A valine set among three prolines, in a loop between two strands, is the landmark of this site on an HTH hxlR-type domain-containing protein from Hyphomicrobiales. The binder is an antibody Fv. All structures and outcomes described here are computed predictions rather than experimental measurements.

Target sequence: MARRHQDYVCGEGCPVEAALEIIGAKWKGGIVYHLLSGELRFNELRRRMPNVTARILAKALRELEADGVISRTVYPTVPPQVGYRLTAEGEGLRAAVLELHRWGSRPRKVFDIAAE

Starting design: VH: QVQLVQSGAEVKKPGSSVKVSCKASGGTFRYVAIHWVRQAPGQGLEWMGIIFPKSGKTYYNQRFKGRVTITADESTSTAYMELSSLRSEDTAVYYCARGDLDPEGRYYIDVWGQGTLVTVSS VL: DIVMTQTPLSLSVTPGQPASISCRSSQSLLDSVGDNLLHWYLQKPGQSPQLLIYEASNRFSGVPDRFSGSGSGTDFTLKISRVEAEDVGVYYCMQTRHVPLTFGQGTKLEIK

Computed backbone of the complex, before any changes:
Amino acid sequence: MARRHQDYVCGEGCPVEAALEIIGAKWKGGIVYHLLSGELRFNELRRRMPNVTARILAKALRELEADGVISRTVYPTVPPQVGYRLTAEGEGLRAAVLELHRWGSRPRKVFDIAAE
Amino acid sequence: QVQLVQSGAEVKKPGSSVKVSCKASGGTFRYVAIHWVRQAPGQGLEWMGIIFPKSGKTYYNQRFKGRVTITADESTSTAYMELSSLRSEDTAVYYCARGDLDPEGRYYIDVWGQGTLVTVSS
Amino acid sequence: DIVMTQTPLSLSVTPGQPASISCRSSQSLLDSVGDNLLHWYLQKPGQSPQLLIYEASNRFSGVPDRFSGSGSGTDFTLKISRVEAEDVGVYYCMQTRHVPLTFGQGTKLEIK
Repeated sequence: MARRHQDYVCGEGCPVEAALEIIGAKWKGGIVYHLLSGELRFNELRRRMPNVTARILAKALRELEADGVISRTVYPTVPPQVGYRLTAEGEGLRAAVLELHRWGSRPRKVFDIAAE
Repeated sequence: QVQLVQSGAEVKKPGSSVKVSCKASGGTFRYVAIHWVRQAPGQGLEWMGIIFPKSGKTYYNQRFKGRVTITADESTSTAYMELSSLRSEDTAVYYCARGDLDPEGRYYIDVWGQGTLVTVSS
Repeated sequence: DIVMTQTPLSLSVTPGQPASISCRSSQSLLDSVGDNLLHWYLQKPGQSPQLLIYEASNRFSGVPDRFSGSGSGTDFTLKISRVEAEDVGVYYCMQTRHVPLTFGQGTKLEIK
């Protein structure tokens, strides 16, 4: 089990480790990225992330909420619907997530492809 | 776990009103929906309406034509159902039931109160 | 209003044998993302209803795996792979797709 950032004596790299503990798991950076455009309902996130199962998406959303990055609103319709948005804390990840998106959009080098 | 405890049985005369209470314990009341469902003796289940306690939003079965009023008090974690202009055919067990969401956002009605018998007779 | 029709209305089963209950709705219970808003309840004698299956096929926490739900759109089935004495009661299907929420008329299960 990996230790959480708050369990360590922190050096200069500790804030990076803290950020990665929050968004470093698969799909979480993508969720934050899609929420940069505003509140989305669960099914809207599902449609934007077709490669993730509903169960995995729900788990990731619950973890992001527990870390204070997103908030969850239950709308009083029948049946109820759930919406997700970035908190003020989560909005602080905007620049980082956009840079990760830019970096990840670069073509892979031919060598890296062959090494796979 | 969440439990719903309802007020006790009542005997009422035709034309009067009844107000049944439903107190939730063991969870946050304002993040759930409370449904009201009745069951006449020997018969099936009939949905009466719903409240979302956080917003106060309600939806009613139009069969009751405004005879039903559902309210909630977040400070006491209690929902209420008032049925007015009582008739003999309103004799039934009245249930409150909690609606909740699973981790994937699917809705279900899982916790039911013990039921409150309301008898309408002359 | 959506009419929910259950068959059979009464069922007598030898312990250990399977049982199957059908529920048909007058309108589709699919929502816009393809989920079926159909649920199954058991009301044991003298008790409040208890949830068995939600959204057609999801077994509620603590419900034995001998209970399963299937179906889509307008046709749904609850199956009990091996009936036990504690399964006695009235089974209801219920829809949450359209207001007012409606129940089937119930299926009474007895042990013979």

Binder residues carry H: for the heavy chain or L: for the light chain, and target residues have no prefix. Numbering is sequential along each chain and follows no antibody scheme.

At the start, that valine, Val78, lies against H:Ile50, H:Phe52 and H:Tyr59 of CDR-H2 and L:Val99 of CDR-L3. CDR-H2 also covers Pro76, while CDR-H3 reaches Pro79, Pro80, the adjoining strands and a helix. Each variant is built on and compared with the baseline, the best design so far.

The first variant is H:Tyr59→Leu + L:Leu101→Arg. With both swaps in place, predicted binding falls sharply. In the baseline, H:Tyr59 hydrogen-bonds to the Pro76 backbone and rests against Val78, which L:Leu101 of CDR-L3 just grazes. The variant cannot be placed reliably on the target, so its contacts are unknown. Leucine cannot make that hydrogen bond, and arginine brings charge beside a nonpolar valine, so either swap could be responsible.

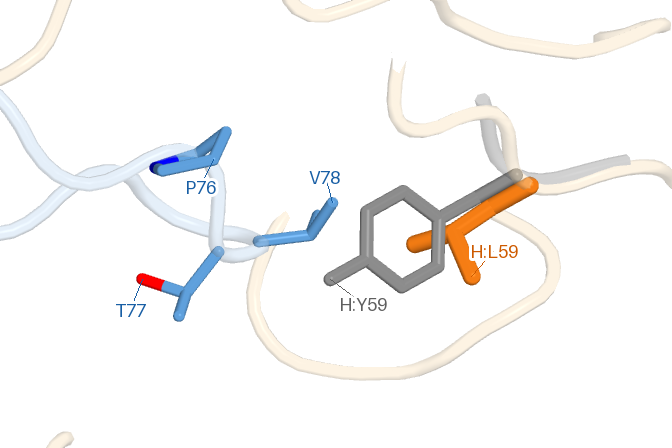
H:Tyr59→Leu is laid onto the baseline's pose, with the old side chain gray, the new one orange, and target residues Pro76, Thr77 and Val78 blue. Dashes in these pictures mark polar contacts in a single prediction; the text goes by what most predictions agree on, which may be fewer bonds.

Should the binder carry H:Ile50→Phe, its affinity is expected to drop steeply. The isoleucine sits directly against Val78, and with phenylalanine no dependable binding arrangement emerges. The larger, rigid ring probably crowds the space that the valine occupies.

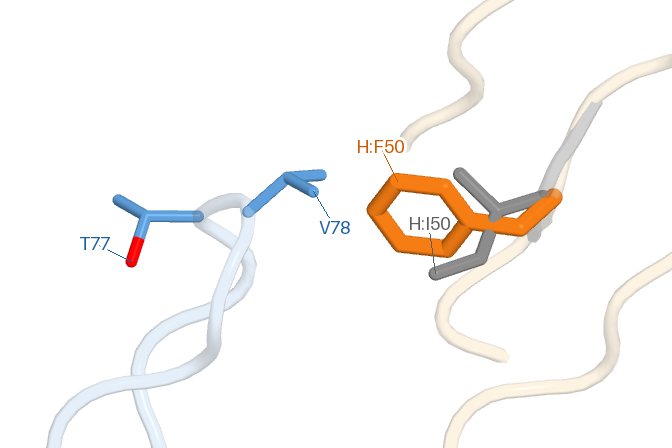
H:Ile50→Phe is laid onto the baseline's pose beside Thr77 and Val78.

Introduced into this binder, H:Tyr59→Ser is a major setback for predicted binding. The complex again has no trustworthy pose. Serine keeps a hydroxyl but is probably too short to reach the Pro76 backbone or cover Val78. Losing this tyrosine can thus be costly even without a light-chain swap.

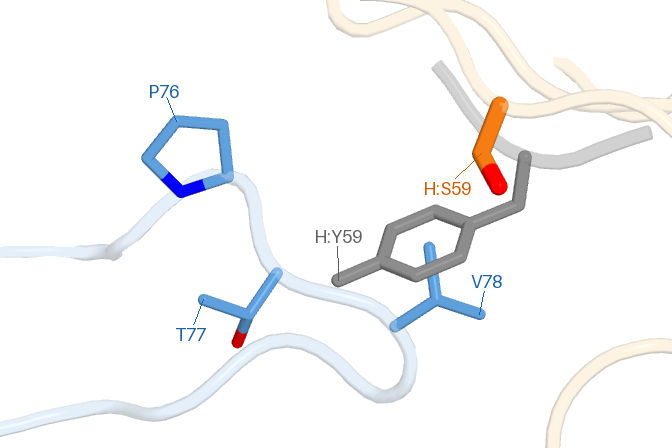
H:Tyr59→Ser is shown with Pro76, Thr77 and Val78.

With H:Pro103→Asp + H:Tyr107→Glu in CDR-H3, modelled binding stays about level. The proline only brushes Ala58 and Arg62 on the target helix, whereas the aspartate forms a salt bridge with Arg62. H:Tyr107 covers Pro79 and Pro80, but the glutamate keeps only Pro80. Among other shifts, H:Asp102 gains a backbone hydrogen bond with Arg72, and H:Ile50 loses Val78. Gains and losses may cancel, and the baseline is unchanged.

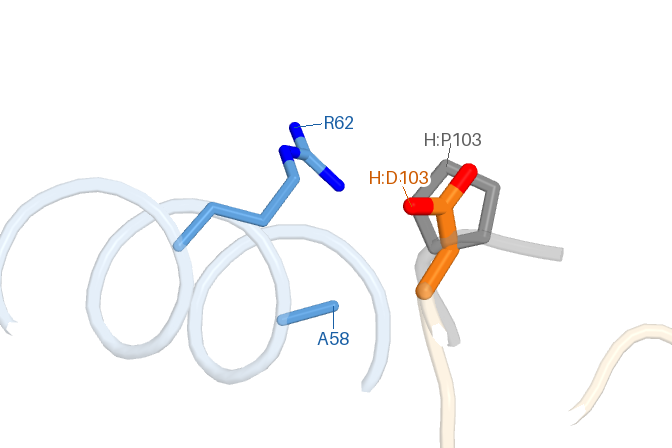
H:Pro103→Asp, one swap of the pair, is shown with Ala58 and Arg62.

Should the binder carry H:Phe52→Tyr, its affinity is predicted to rise. The ring still lies against Pro76, Thr77 and Pro80, and although it gives up Val78, the tyrosine adds a hydrogen bond to the Thr77 backbone. Adding a polar bond while preserving most of the ring's packing plausibly explains the gain in this setting. This variant becomes the baseline.

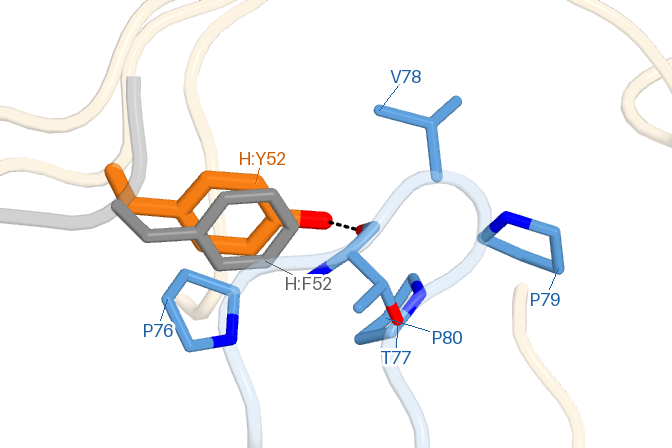
H:Phe52→Tyr is shown with the target loop from Pro76 to Pro80.

Introduced into the new baseline, H:Tyr52→Leu is a severe setback for computed binding. The tyrosine's contacts with Pro76, Thr77 and Pro80 give way to an uncertain pose. Since phenylalanine manages without a hydroxyl, the missing ring is the likelier cause: flat aromatic faces stack well against prolines, and branched leucine is a poor mimic.

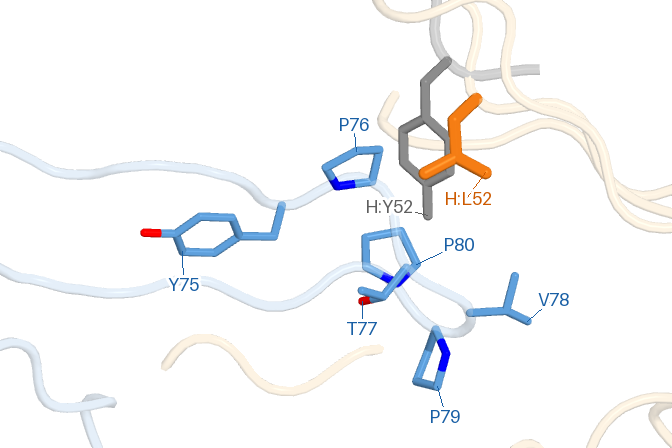
H:Tyr52→Leu is shown with target residues Tyr75 through Pro80.

With H:Ala33→Val in CDR-H1, predicted binding falls. The alanine has no consistent contact with the target, and the valine merely skims Pro80. These contacts do not explain the loss, though the added bulk might disturb neighbouring binder side chains.

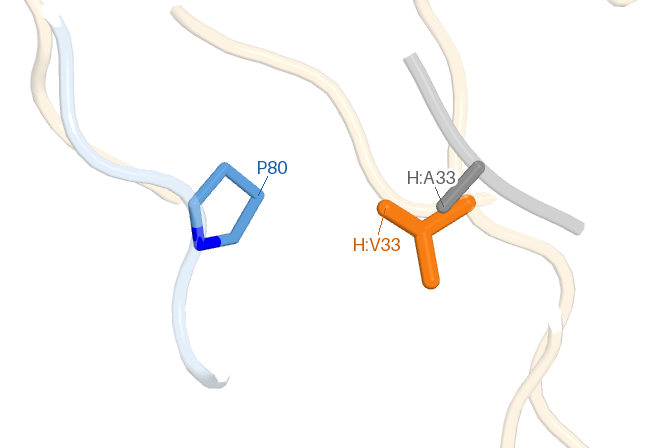
H:Ala33→Val is shown beside Pro80.

Should the binder carry H:Ser55→Arg + L:Thr96→Tyr, its affinity is expected to hold roughly steady. In CDR-H2, the serine's glancing touch on Pro76 becomes firmer packing, and the arginine hydrogen-bonds to the Val74 backbone. In CDR-L3, the threonine hardly reaches Val78 and Pro79, while the tyrosine settles against Pro79. The cost of fixing larger side chains in place may offset the new contacts. Neither swap is kept.

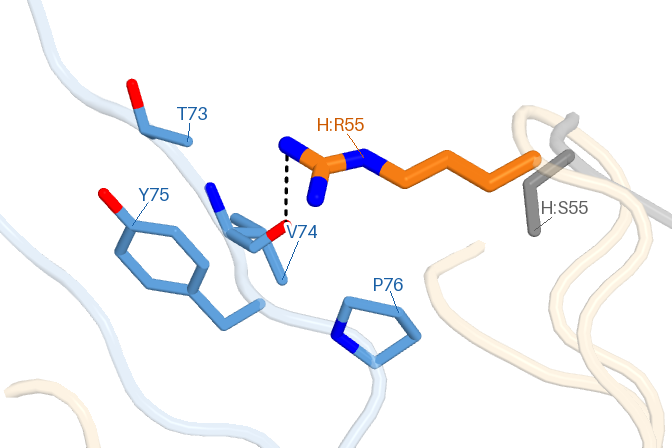
H:Ser55→Arg is shown with Thr73, Val74, Tyr75 and Pro76.

Introduced on its own, H:Pro103→Asp is an improvement for predicted binding. Faint contact with Ala58 and Arg62 again gives way to a salt bridge with Arg62, and this charge pairing is the likely benefit. The result suggests that H:Tyr107→Glu masks the gain in the earlier pair, although the baseline now also differs at H:52. The aspartate is carried forward.

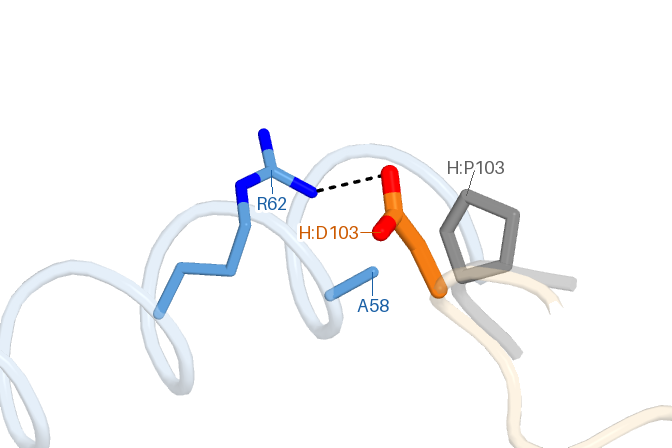
H:Pro103→Asp is shown with Ala58 and Arg62.

With H:Tyr59→Asp in place, modelled binding falls a long way. The aspartate loses the hydrogen bond to the Pro76 backbone and scarcely meets Val78. A new salt bridge elsewhere, between L:Asp31 and Arg41, does not compensate. Like leucine and serine, aspartate seems to lack the combination of reach, ring surface and hydroxyl that suits this position.

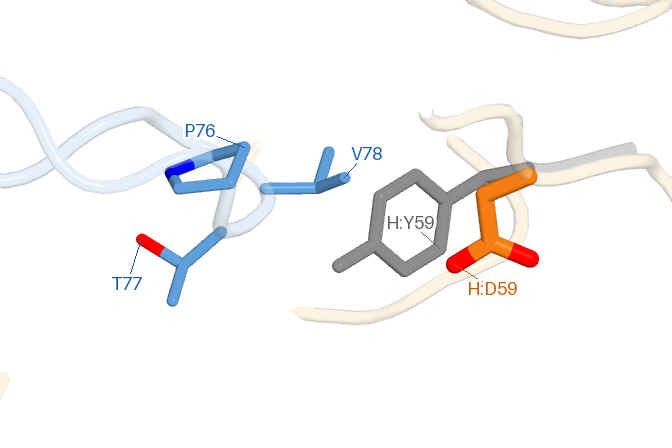
H:Tyr59→Asp is shown with Pro76, Thr77 and Val78.

Should the binder carry L:Val33→His in CDR-L1, its computed affinity will hardly move. The valine leans on Asn43, whereas the histidine lies against Arg41 and hydrogen-bonds to it. Elsewhere, H:Asp103 picks up contact with Ala58. This looks like an exchange of similarly useful contacts, and the baseline keeps its valine.

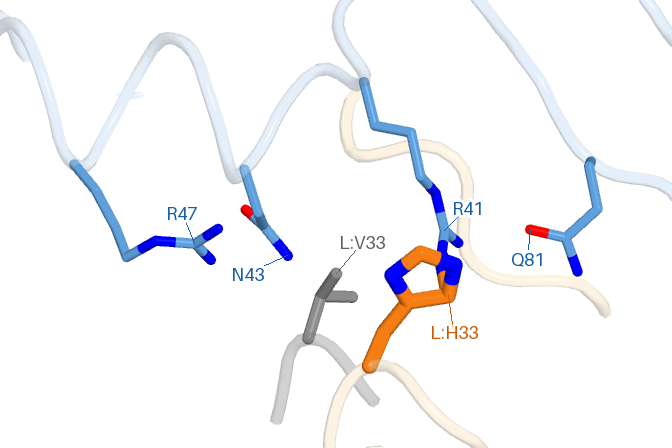
L:Val33→His is shown with Arg41, Asn43, Arg47 and Gln81.

Introduced together, H:Ser55→Ile + H:Gly105→Asp improve predicted binding. The isoleucine presses a nonpolar surface against Pro76, which the serine only grazes. In CDR-H3, the glycine has just a slight contact with Val82, while the aspartate rests on Val82 and Tyr84, hydrogen-bonds to Tyr84 and forms a salt bridge with Arg72. L:Val33 also gains a backbone hydrogen bond with Arg47. Both swaps appear to suit their surroundings, but neither is tested alone, so the credit cannot be divided. Both enter the baseline.

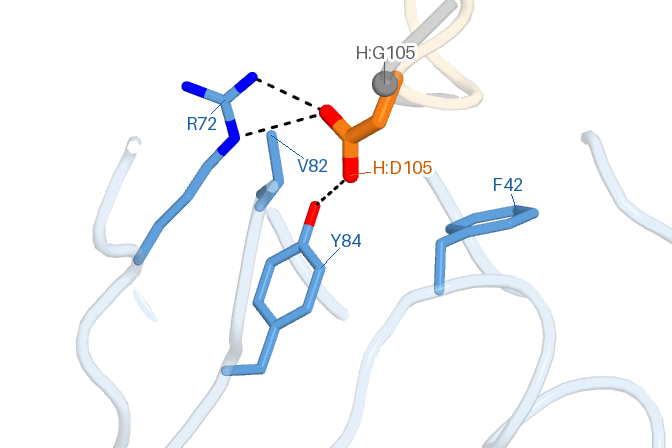
H:Gly105→Asp is shown with Phe42, Arg72, Val82 and Tyr84.

With L:Ser32→Tyr + L:Val99→Thr in place, predicted binding drops heavily. The tyrosine in CDR-L1 makes fuller contact with Arg41 than the serine does, but neighbouring L:Val33 loses Asn43. The threonine retains little of L:Val99's packing against Val78. Replacing a methyl with a hydroxyl in that nonpolar cluster is a plausible cause, though the tyrosine could also be responsible.

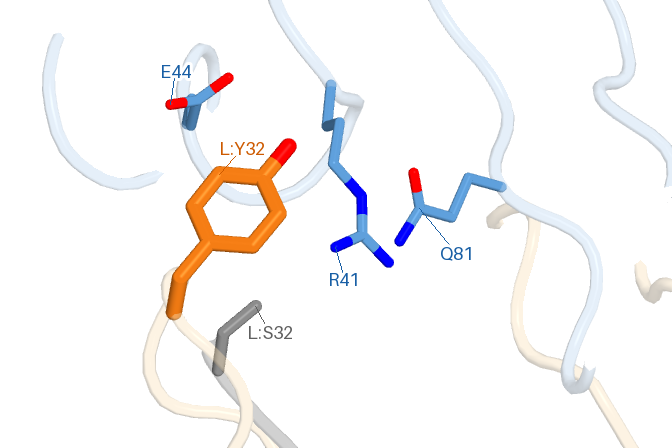
L:Ser32→Tyr is shown with Arg41, Glu44 and Gln81.

Should the binder carry H:Arg30→Glu + H:Tyr52→Phe, its affinity is expected to stay much the same. Neither side chain at H:30, in CDR-H1, holds a lasting contact with the target. The phenylalanine keeps Pro76 and Pro80 and regains Val78, but loses Thr77 and its hydrogen bond. Either the hydroxyl matters less in this baseline, or the glutamate compensates indirectly. The pair is not kept.

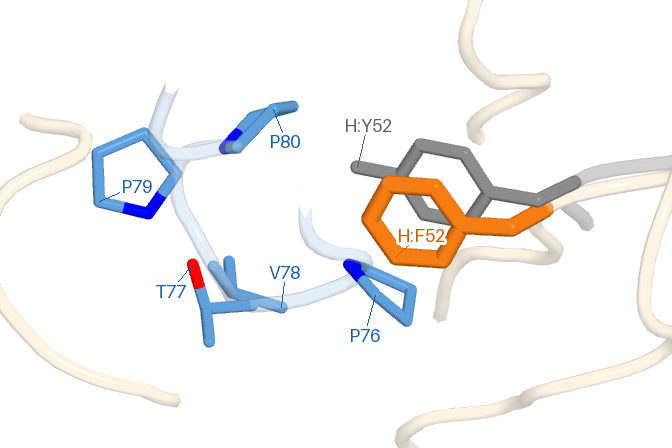
H:Tyr52→Phe is shown with the target loop from Pro76 to Pro80.

The best design overall carries H:Phe52→Tyr + H:Ser55→Ile + H:Pro103→Asp + H:Gly105→Asp. It is predicted to bind far better than the starting design, with moderate confidence in the modelled interface.

Final design: VH: QVQLVQSGAEVKKPGSSVKVSCKASGGTFRYVAIHWVRQAPGQGLEWMGIIYPKIGKTYYNQRFKGRVTITADESTSTAYMELSSLRSEDTAVYYCARGDLDDEDRYYIDVWGQGTLVTVSS VL: DIVMTQTPLSLSVTPGQPASISCRSSQSLLDSVGDNLLHWYLQKPGQSPQLLIYEASNRFSGVPDRFSGSGSGTDFTLKISRVEAEDVGVYYCMQTRHVPLTFGQGTKLEIK

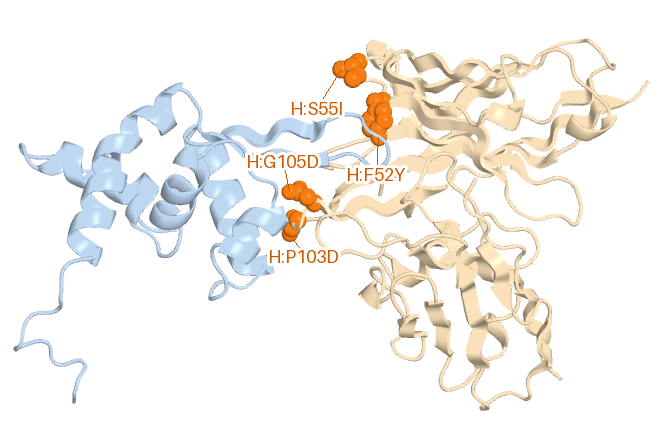
The whole final complex is shown with the target pale blue, the binder pale orange, and the side chains that differ from the start as orange spheres.

Against this target, the predictions favor a close fit around the loop from Pro76 to Pro80. That means tyrosine at H:59 to bond with the Pro76 backbone, and an aromatic ring at H:52, where tyrosine wins the only direct comparison with phenylalanine. Val78 appears best served by aliphatic neighbours, namely H:Ile50, L:Val99 and L:Leu101, while H:Ile55 and H:Tyr107 cover the prolines.

Beyond the loop, they favor acidic CDR-H3 side chains facing the target's arginines: H:Asp103 for Arg62 and H:Asp105 for Arg72, the latter supported only in combination with H:Ile55. They disfavor shorter side chains at H:59, loss of the ring at H:52, extra bulk at H:50 or H:33 and, less certainly, polar or charged light-chain groups beside Val78. New contacts with Arg41 accompany no predicted gain in any variant that makes them, and appear to be a poor trade for packing around the loop.